Designing a minibinder against an Actinomycetes glycosyltransferase

The target was a glycosyltransferase family 4 protein from Actinomycetes, possibly a single domain of it.

Target sequence: MADDEERHEVRVLQVLGSSAGGVARHVAQVAAGGAGRGWRVLVAGPAALADRLVPPGSGVTFAPVEITDRPGRGDVASVRRLAVLARDADVVHAHGLRAGALAVLAVRGDLRTRGRPAVVVTL

Starting binder: MKEEVKKVLEKAKKIKDLEKLNSPDKKFVIQVKGRNIEFIDLESKSSMRFSVQDFDDELEKVKSDKDKDKVINKFIKKIEKEMKKEKKKLQ

Modelled complex:
Amino acid sequence: MADDEERHEVRVLQVLGSSAGGVARHVAQVAAGGAGRGWRVLVAGPAALADRLVPPGSGVTFAPVEITDRPGRGDVASVRRLAVLARDADVVHAHGLRAGALAVLAVRGDLRTRGRPAVVVTL
Amino acid sequence: MKEEVKKVLEKAKKIKDLEKLNSPDKKFVIQVKGRNIEFIDLESKSSMRFSVQDFDDELEKVKSDKDKDKVINKFIKKIEKEMKKEKKKLQ
């Protein structure tokens, strides 16, 4: 029986699109802070920022999801990928309007065991 | 306050405490209830909702990726508009 997985684990999905340096650093700090508290933390964001968002040894997992500053090609894939990632999250924490909107669309659907995640948006 | 809202607020407080930010940036807690979205202001307890039922229905009607992108972009803009409204109310 996996007590840690079922009883005490908080699972957080951090979501961001394109960012200037300050936002990426903030997200990295929050993600690492959650991992330091024993939470399962996954960061969904631009592949180009992976090393800044999830440094080696941070205890955080990175999942590439591209969210641009304008609606366009690939939004279907981004929403679908976020939906897969969000199924196992307790909280989806999105940074910015675009990331927030996609996160809201991604968490729609049937949640069976953990309930629907809370979506927190920082603007 | 409904029990569901209290559960969402409890989860959101864990993130707020972790951020340790006394930031002027506003944080929304968004609850998806079935096919509706509620924006919940942590301070005022006020909320608003709109339906996403049309999103699923419209998305199922189109076949090409191009047309699916149009539906997704339509609803992204709708949600962004609602978030901007809520941000202005909090200022």

All structures and binding outcomes here came from computed predictions, not measurements.

The first variant gave the binder Lys26→Phe/Ile30→Arg/Asp65→Glu/Met83→Ser and was predicted to reduce affinity. No reliable pose emerged. Ile30, on the binder's first strand, had rested against target Val104 and Val119, and Met83, on its third helix, against target Leu97, Gly100, Ala101 and Val121. A charge and a small polar group probably suited these greasy surfaces poorly.

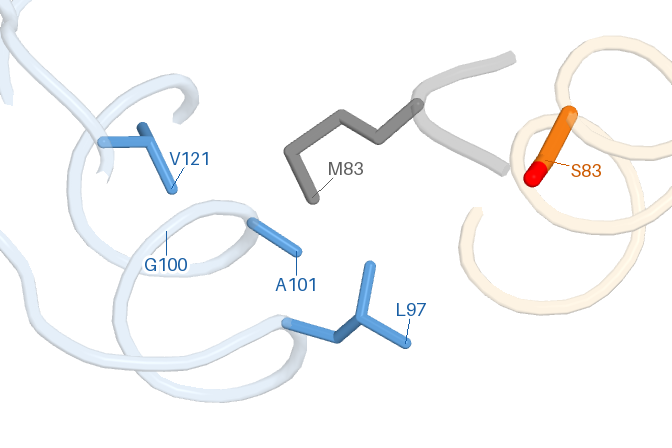
Met83→Ser laid onto the earlier pose near target Leu97, Gly100, Ala101 and Val121, with the old side chain gray, the new one orange and target residues blue. These views use one predicted model apiece and draw its polar contacts as dashes; the text follows the consensus of the predictions, so the two can differ.

Next came Val29→Ile/Asp69→Leu/Ile76→Pro/Glu80→Val. The verdict was a large predicted loss, again without a dependable pose. Ile76 had touched target Asp75, Ala101 and Leu102, and Glu80 target Leu97. Proline disrupts helical hydrogen bonding, making it the likeliest suspect, though it was not tested alone.

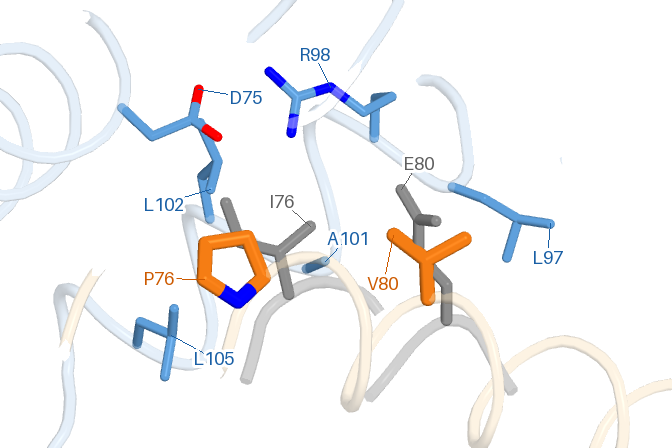
Ile76→Pro and Glu80→Val near target Asp75, Leu97, Arg98, Ala101, Leu102 and Leu105.

Introduced into the first helix, Lys11→Tyr left predicted affinity about the same. Lysine had leaned on target Asp90. Tyrosine reached target Val12, Trp39, Val91, His93 and Val120 and hydrogen-bonded to Gln14 and His93. But the binder's Ile15 and Leu18 lost packing, perhaps cancelling the benefit, and the baseline stayed unchanged.

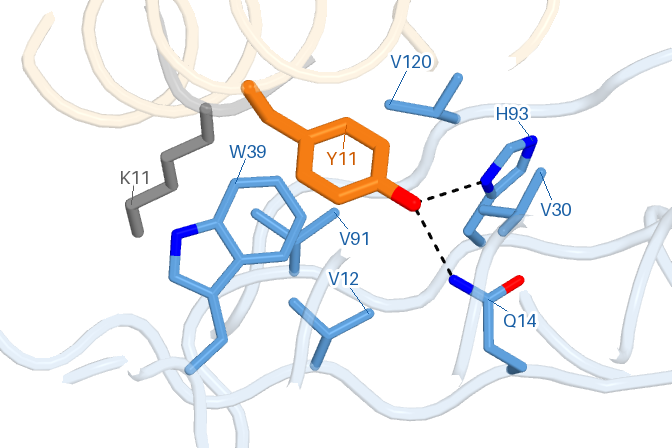
Lys11→Tyr, with the old binder laid onto the new pose, near target Val12, Gln14, Trp39 and His93.

With Lys14→Arg/Asp69→Glu/Ile79→Ala, modelled target engagement fell below the baseline. No pose could be trusted. The first two mutations kept their charges, whereas alanine removed most of a side chain that had covered target Ala101, Val104 and Leu105, a plausible source of the loss.

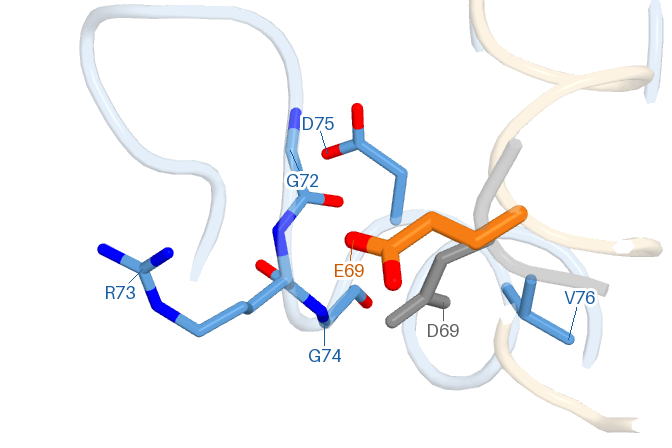
Asp69→Glu beside the target stretch from Gly72 to Val76.

The predicted effect of Ile30→Val on binding was neutral. Valine kept the packing against target Val104 and Val119 and the backbone hydrogen bond to Val119, so the extra carbon seemed dispensable. The baseline retained isoleucine.

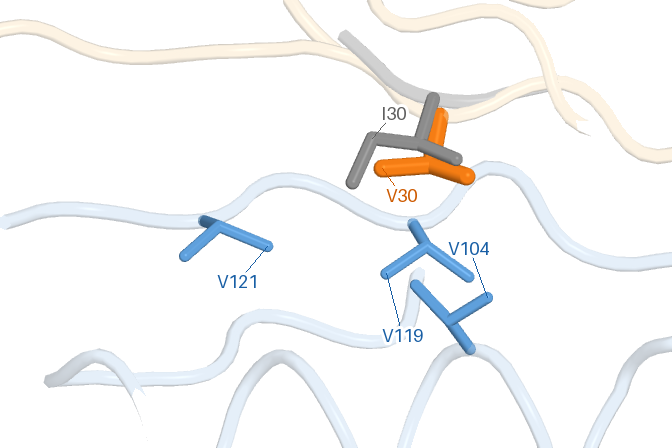
Ile30→Val near target Val104, Val119 and Val121.

Modelling suggested that, with Ile72→Tyr, the binder gained affinity. On the third helix, isoleucine had touched only target Val76, while the longer ring also reached Val79. Binder Asp69 picked up target Arg73, although binder Phe75 left target Leu105. Broader hydrophobic coverage probably helped, and this variant became the baseline.

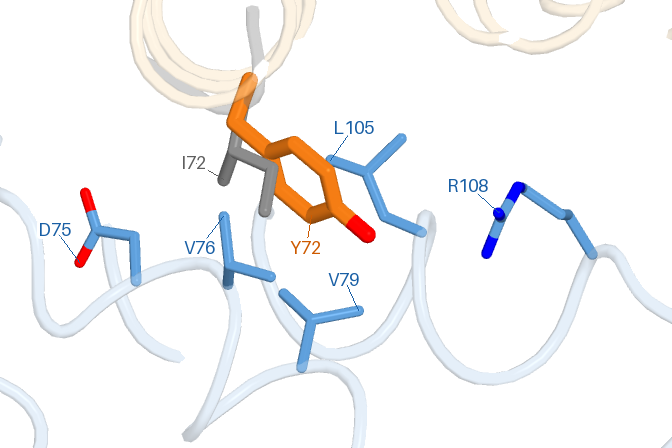
Ile72→Tyr near target Asp75, Val76, Val79, Leu105 and Arg108.

Incorporating Phe28→Ile/Gln31→Ala/Ile37→Leu was predicted to boost affinity. Ile28 only grazed the target strand that phenylalanine had gripped at Val121 and Leu123. The backbone hydrogen bond to target Val119 passed from binder Ile30 to Ala31, and Leu37 kept the contact with target Val104. These rearrangements did not clearly explain the gain, but all three mutations were carried forward.

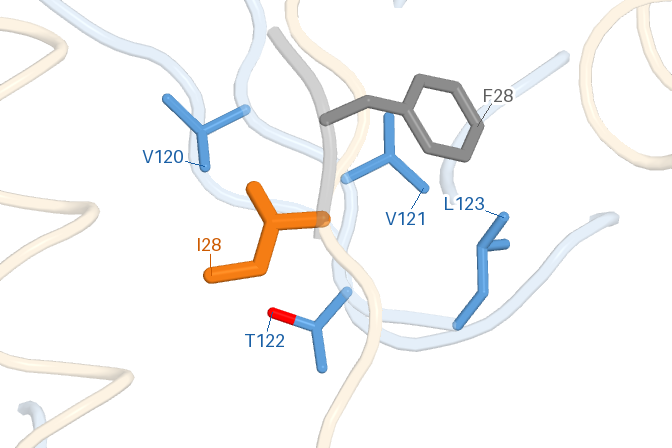
Phe28→Ile beside target Val120, Val121, Thr122 and Leu123.

For Lys14→Arg/Leu18→Ile/Phe55→Leu, the computed verdict was a heavy loss. Arg14 gave up lysine's salt bridge to target Glu9, while Ile18 kept target Val30 and Trp39 and added Arg37. On the second helix, Leu55 still met target Leu105 and Arg108, but without an aromatic face. The lost bridge or ring may have mattered.

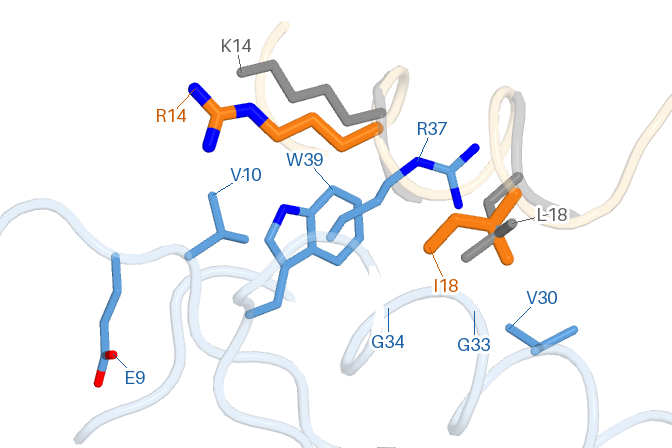
Leu18→Ile and Lys14→Arg near target Glu9, Val10, Val30, Arg37 and Trp39.

The combination Met1→Tyr/Glu19→Thr/Ile30→Tyr/Arg35→Ile compromised predicted affinity. Binder positions 1, 30 and 35 made little or no contact before or after. Glu19, however, had hydrogen-bonded to target His26 and Thr122, and the shorter threonine lost both bonds, which may account for the decline.

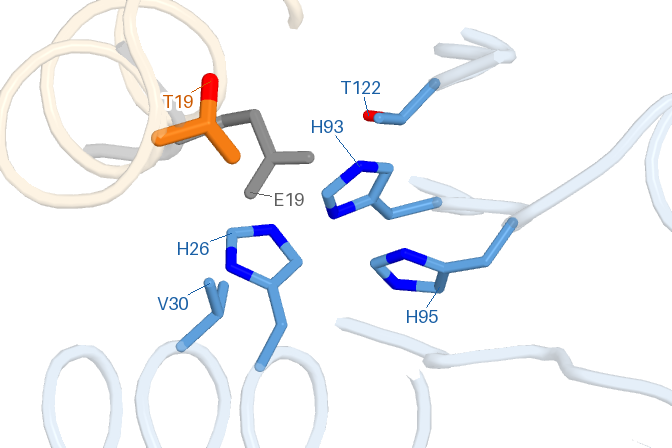
Glu19→Thr near target His26, Val30, His93, His95 and Thr122.

Under Ile15→Thr/Leu59→Gln/Asp69→Leu, predicted engagement dropped far below the baseline. Ile15 had nestled among target Val12, Trp39, Val91, His93 and Val120, where the smaller, polar threonine held no lasting contact. Gln59 stayed off the target and Leu69 added target Gly72, so the vacated hydrophobic patch seemed the best explanation.

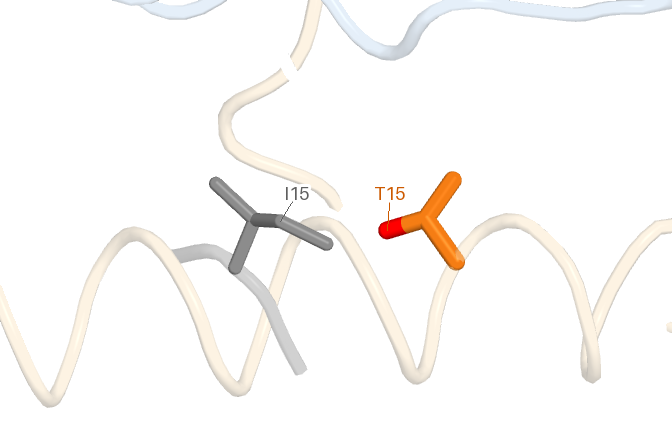
Ile15→Thr, with the old binder laid onto the new pose and no target residue near enough to draw.

Tried on the current baseline, Lys11→Tyr had a negative effect on predicted binding. Tyrosine made the same contacts as before, but now at the cost of two salt bridges, binder Lys11 to target Asp90 and binder Lys14 to target Glu9. The trade was apparently less favorable in this background.

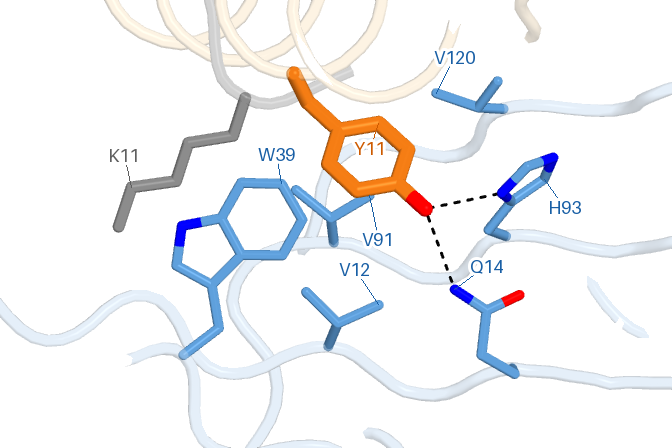
Lys11→Tyr, with the old binder laid onto the new pose, near target Val12, Gln14, Trp39, Val91 and His93.

Modelling indicated that, with Ile30→Thr/Arg35→Gln/Phe55→Lys/Glu80→His, the binder lost much affinity. Thr30 and Gln35 merely brushed the target, and His80 kept target Leu97 while adding Ala101. Lys55 hydrogen-bonded to the backbone of target Leu105 but placed a positive charge beside target Arg108, a likely repulsion where the ring had packed.

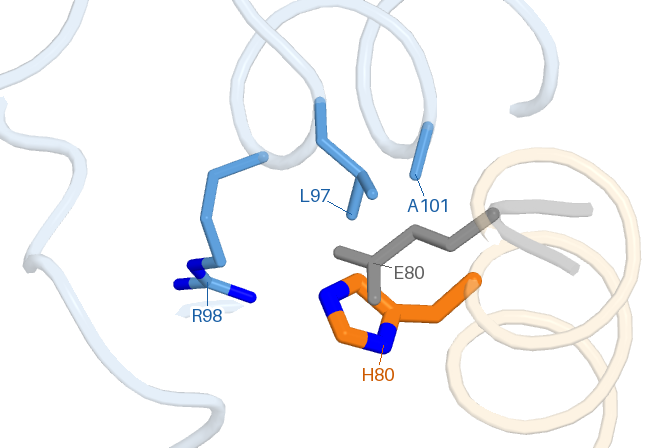
Glu80→His near target Leu97, Arg98 and Ala101.

Incorporating Lys68→Leu was predicted to lower affinity. Lysine had made no stable contact, whereas leucine settled against target Asp75, Val76 and Val79. But the pose moved, and binder Lys14 lost its salt bridge to target Glu9. The added packing may not have repaid that disturbance.

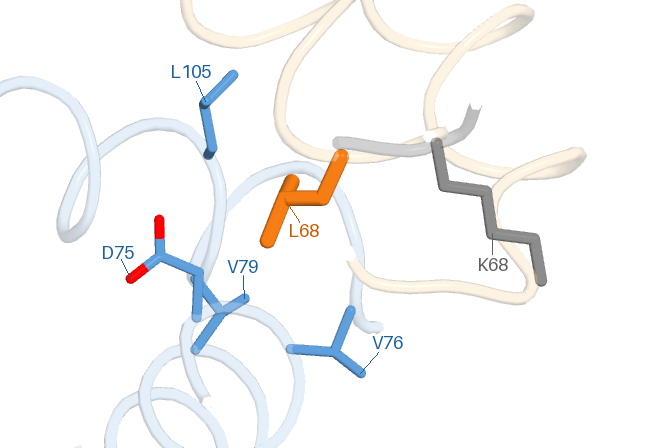
Lys68→Leu, with the old binder laid onto the new pose, near target Asp75, Val76, Val79 and Leu105.

The verdict on Leu18→Ile/Lys27→Leu/Asp57→Asn/Tyr72→Ile was a predicted loss. Ile18 added target Gly33 and Arg37, and Asn57 stayed clear. Leu27 packed against target Val120 and Thr122 but lost the backbone bond to Leu123. Ile72 still reached target Val79, so that contact alone may not explain tyrosine's earlier advantage.

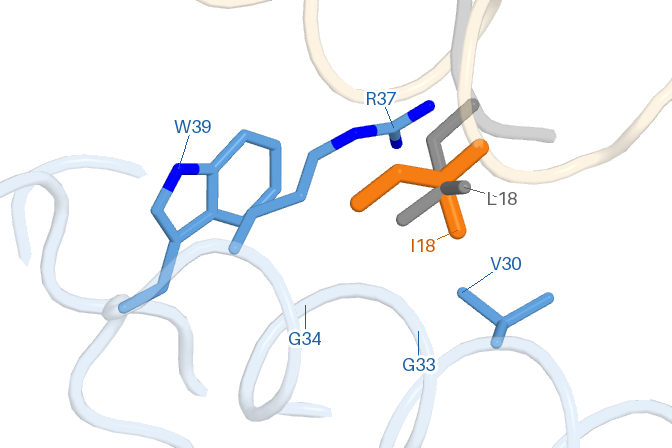
Leu18→Ile near target Val30, Gly33, Gly34, Arg37 and Trp39.

Introduced together, Leu21→Asn/Asn22→Gln/Phe55→Trp sharply weakened predicted affinity. Asn21 lost a faint touch on target Arg37, and Gln22 moved from target Val30 to His26. Trp55 kept phenylalanine's partners, target Leu105 and Arg108. The contacts left a loss this large unexplained.

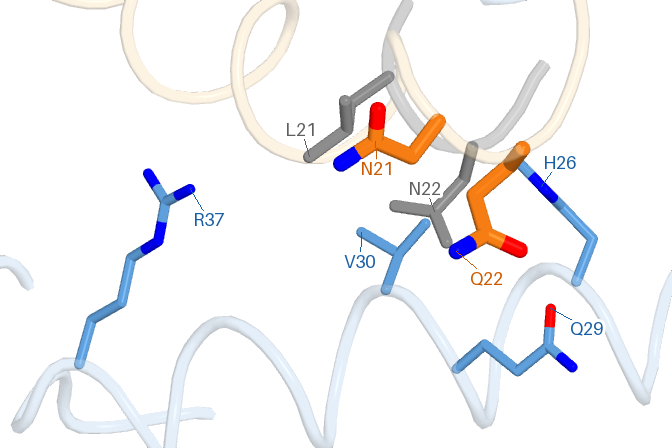
Asn22→Gln and Leu21→Asn near target His26, Gln29, Val30 and Arg37.

With Met1→Glu/Ile15→Val/Ile79→Tyr/Met83→Gln, computed engagement was greatly reduced. Glu1 stayed off the target, but Val15 lost target Val12 and Val120, Tyr79 lost target Val104 and Leu105, and Gln83 kept only target Leu97. Thinner hydrophobic packing on both helices was the probable cause.

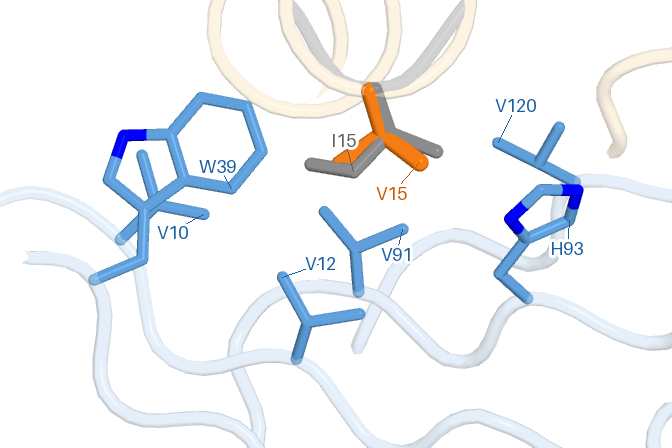
Ile15→Val near target Val12, Trp39, Val91, His93 and Val120.

The effect of Met1→Asp on predicted binding was neutral. Neither side chain held a contact from this end of the binder, and the baseline kept methionine.

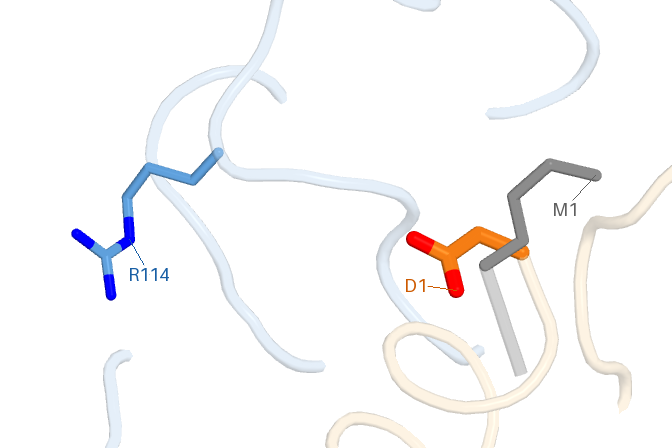
Met1→Asp with target Arg114.

Modelling suggested that, with Lys11→Tyr/Leu18→Ile/Val32→Asn/Met83→Leu, the binder gained affinity. The pose shifted, and Tyr11 again lay by target Trp39, hydrogen-bonding to Gln14 and His93. Ile18 met target Gln29, Val30 and Gly33. Asn32 reached target Leu111 and Arg112, where valine had only skimmed Ala118, and Leu83 kept just target Gly100. Tyr11 had never helped alone and Ile18 had appeared in two losses, so the benefit may have depended on the combination. All four were kept.

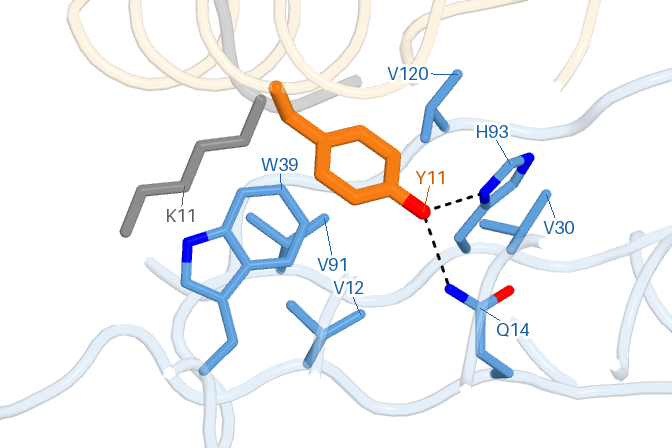
Lys11→Tyr, with the old binder laid onto the new pose, near target Val12, Gln14, Val30, Trp39, His93 and Val120.

That variant was the best overall, with a confidently modelled interface and predicted binding far better than at the start. It also carried the earlier Ile72→Tyr and Phe28→Ile/Gln31→Ala/Ile37→Leu.

Final binder: MKEEVKKVLEYAKKIKDIEKLNSPDKKIVIANKGRNLEFIDLESKSSMRFSVQDFDDELEKVKSDKDKDKVYNKFIKKIEKELKKEKKKLQ

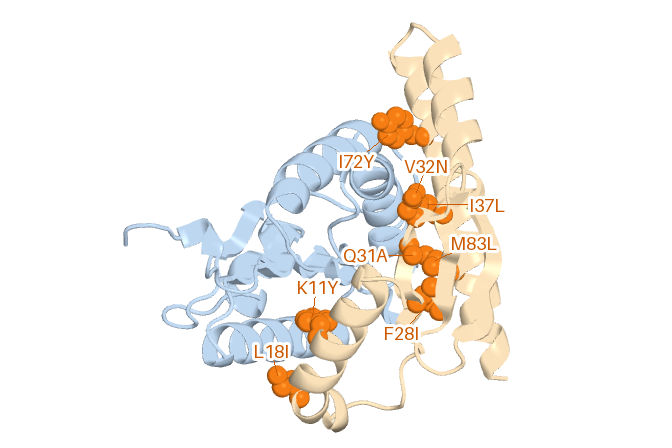
The final complex, with the target pale blue, the binder pale orange and side chains that differ from the start as orange spheres.

Taken together, the predictions favored hydrophobic packing from the helices around a strand paired with the target's own. On the first helix, they favored isoleucine at binder position 15 against target Trp39, glutamate at 19 to bond with target His26, and Tyr11 only alongside its companion mutations. The backbone of binder residues 26, 28 and 30 paired with target Leu123, Val121 and Val119, with a branched hydrophobic side chain suiting position 30.

Across the target face from Leu97 to Arg108, the models favored binder Phe55 and aliphatic residues at 76, 79 and 83, flanked by salt bridges from binder Asp56 to target Arg108 and binder Glu80 to target Arg98. Tyrosine at binder position 72, over target Val76 and Val79, was the only gain traced to a single mutation.

The predictions argued against leucine at 68 and, less directly because mutations came in groups, against shrinking Ile15 or Ile79, replacing Phe55, putting proline at 76, or placing polar groups at 30 or 83. Extra contacts alone did not ensure better predicted binding, especially when existing ones were given up.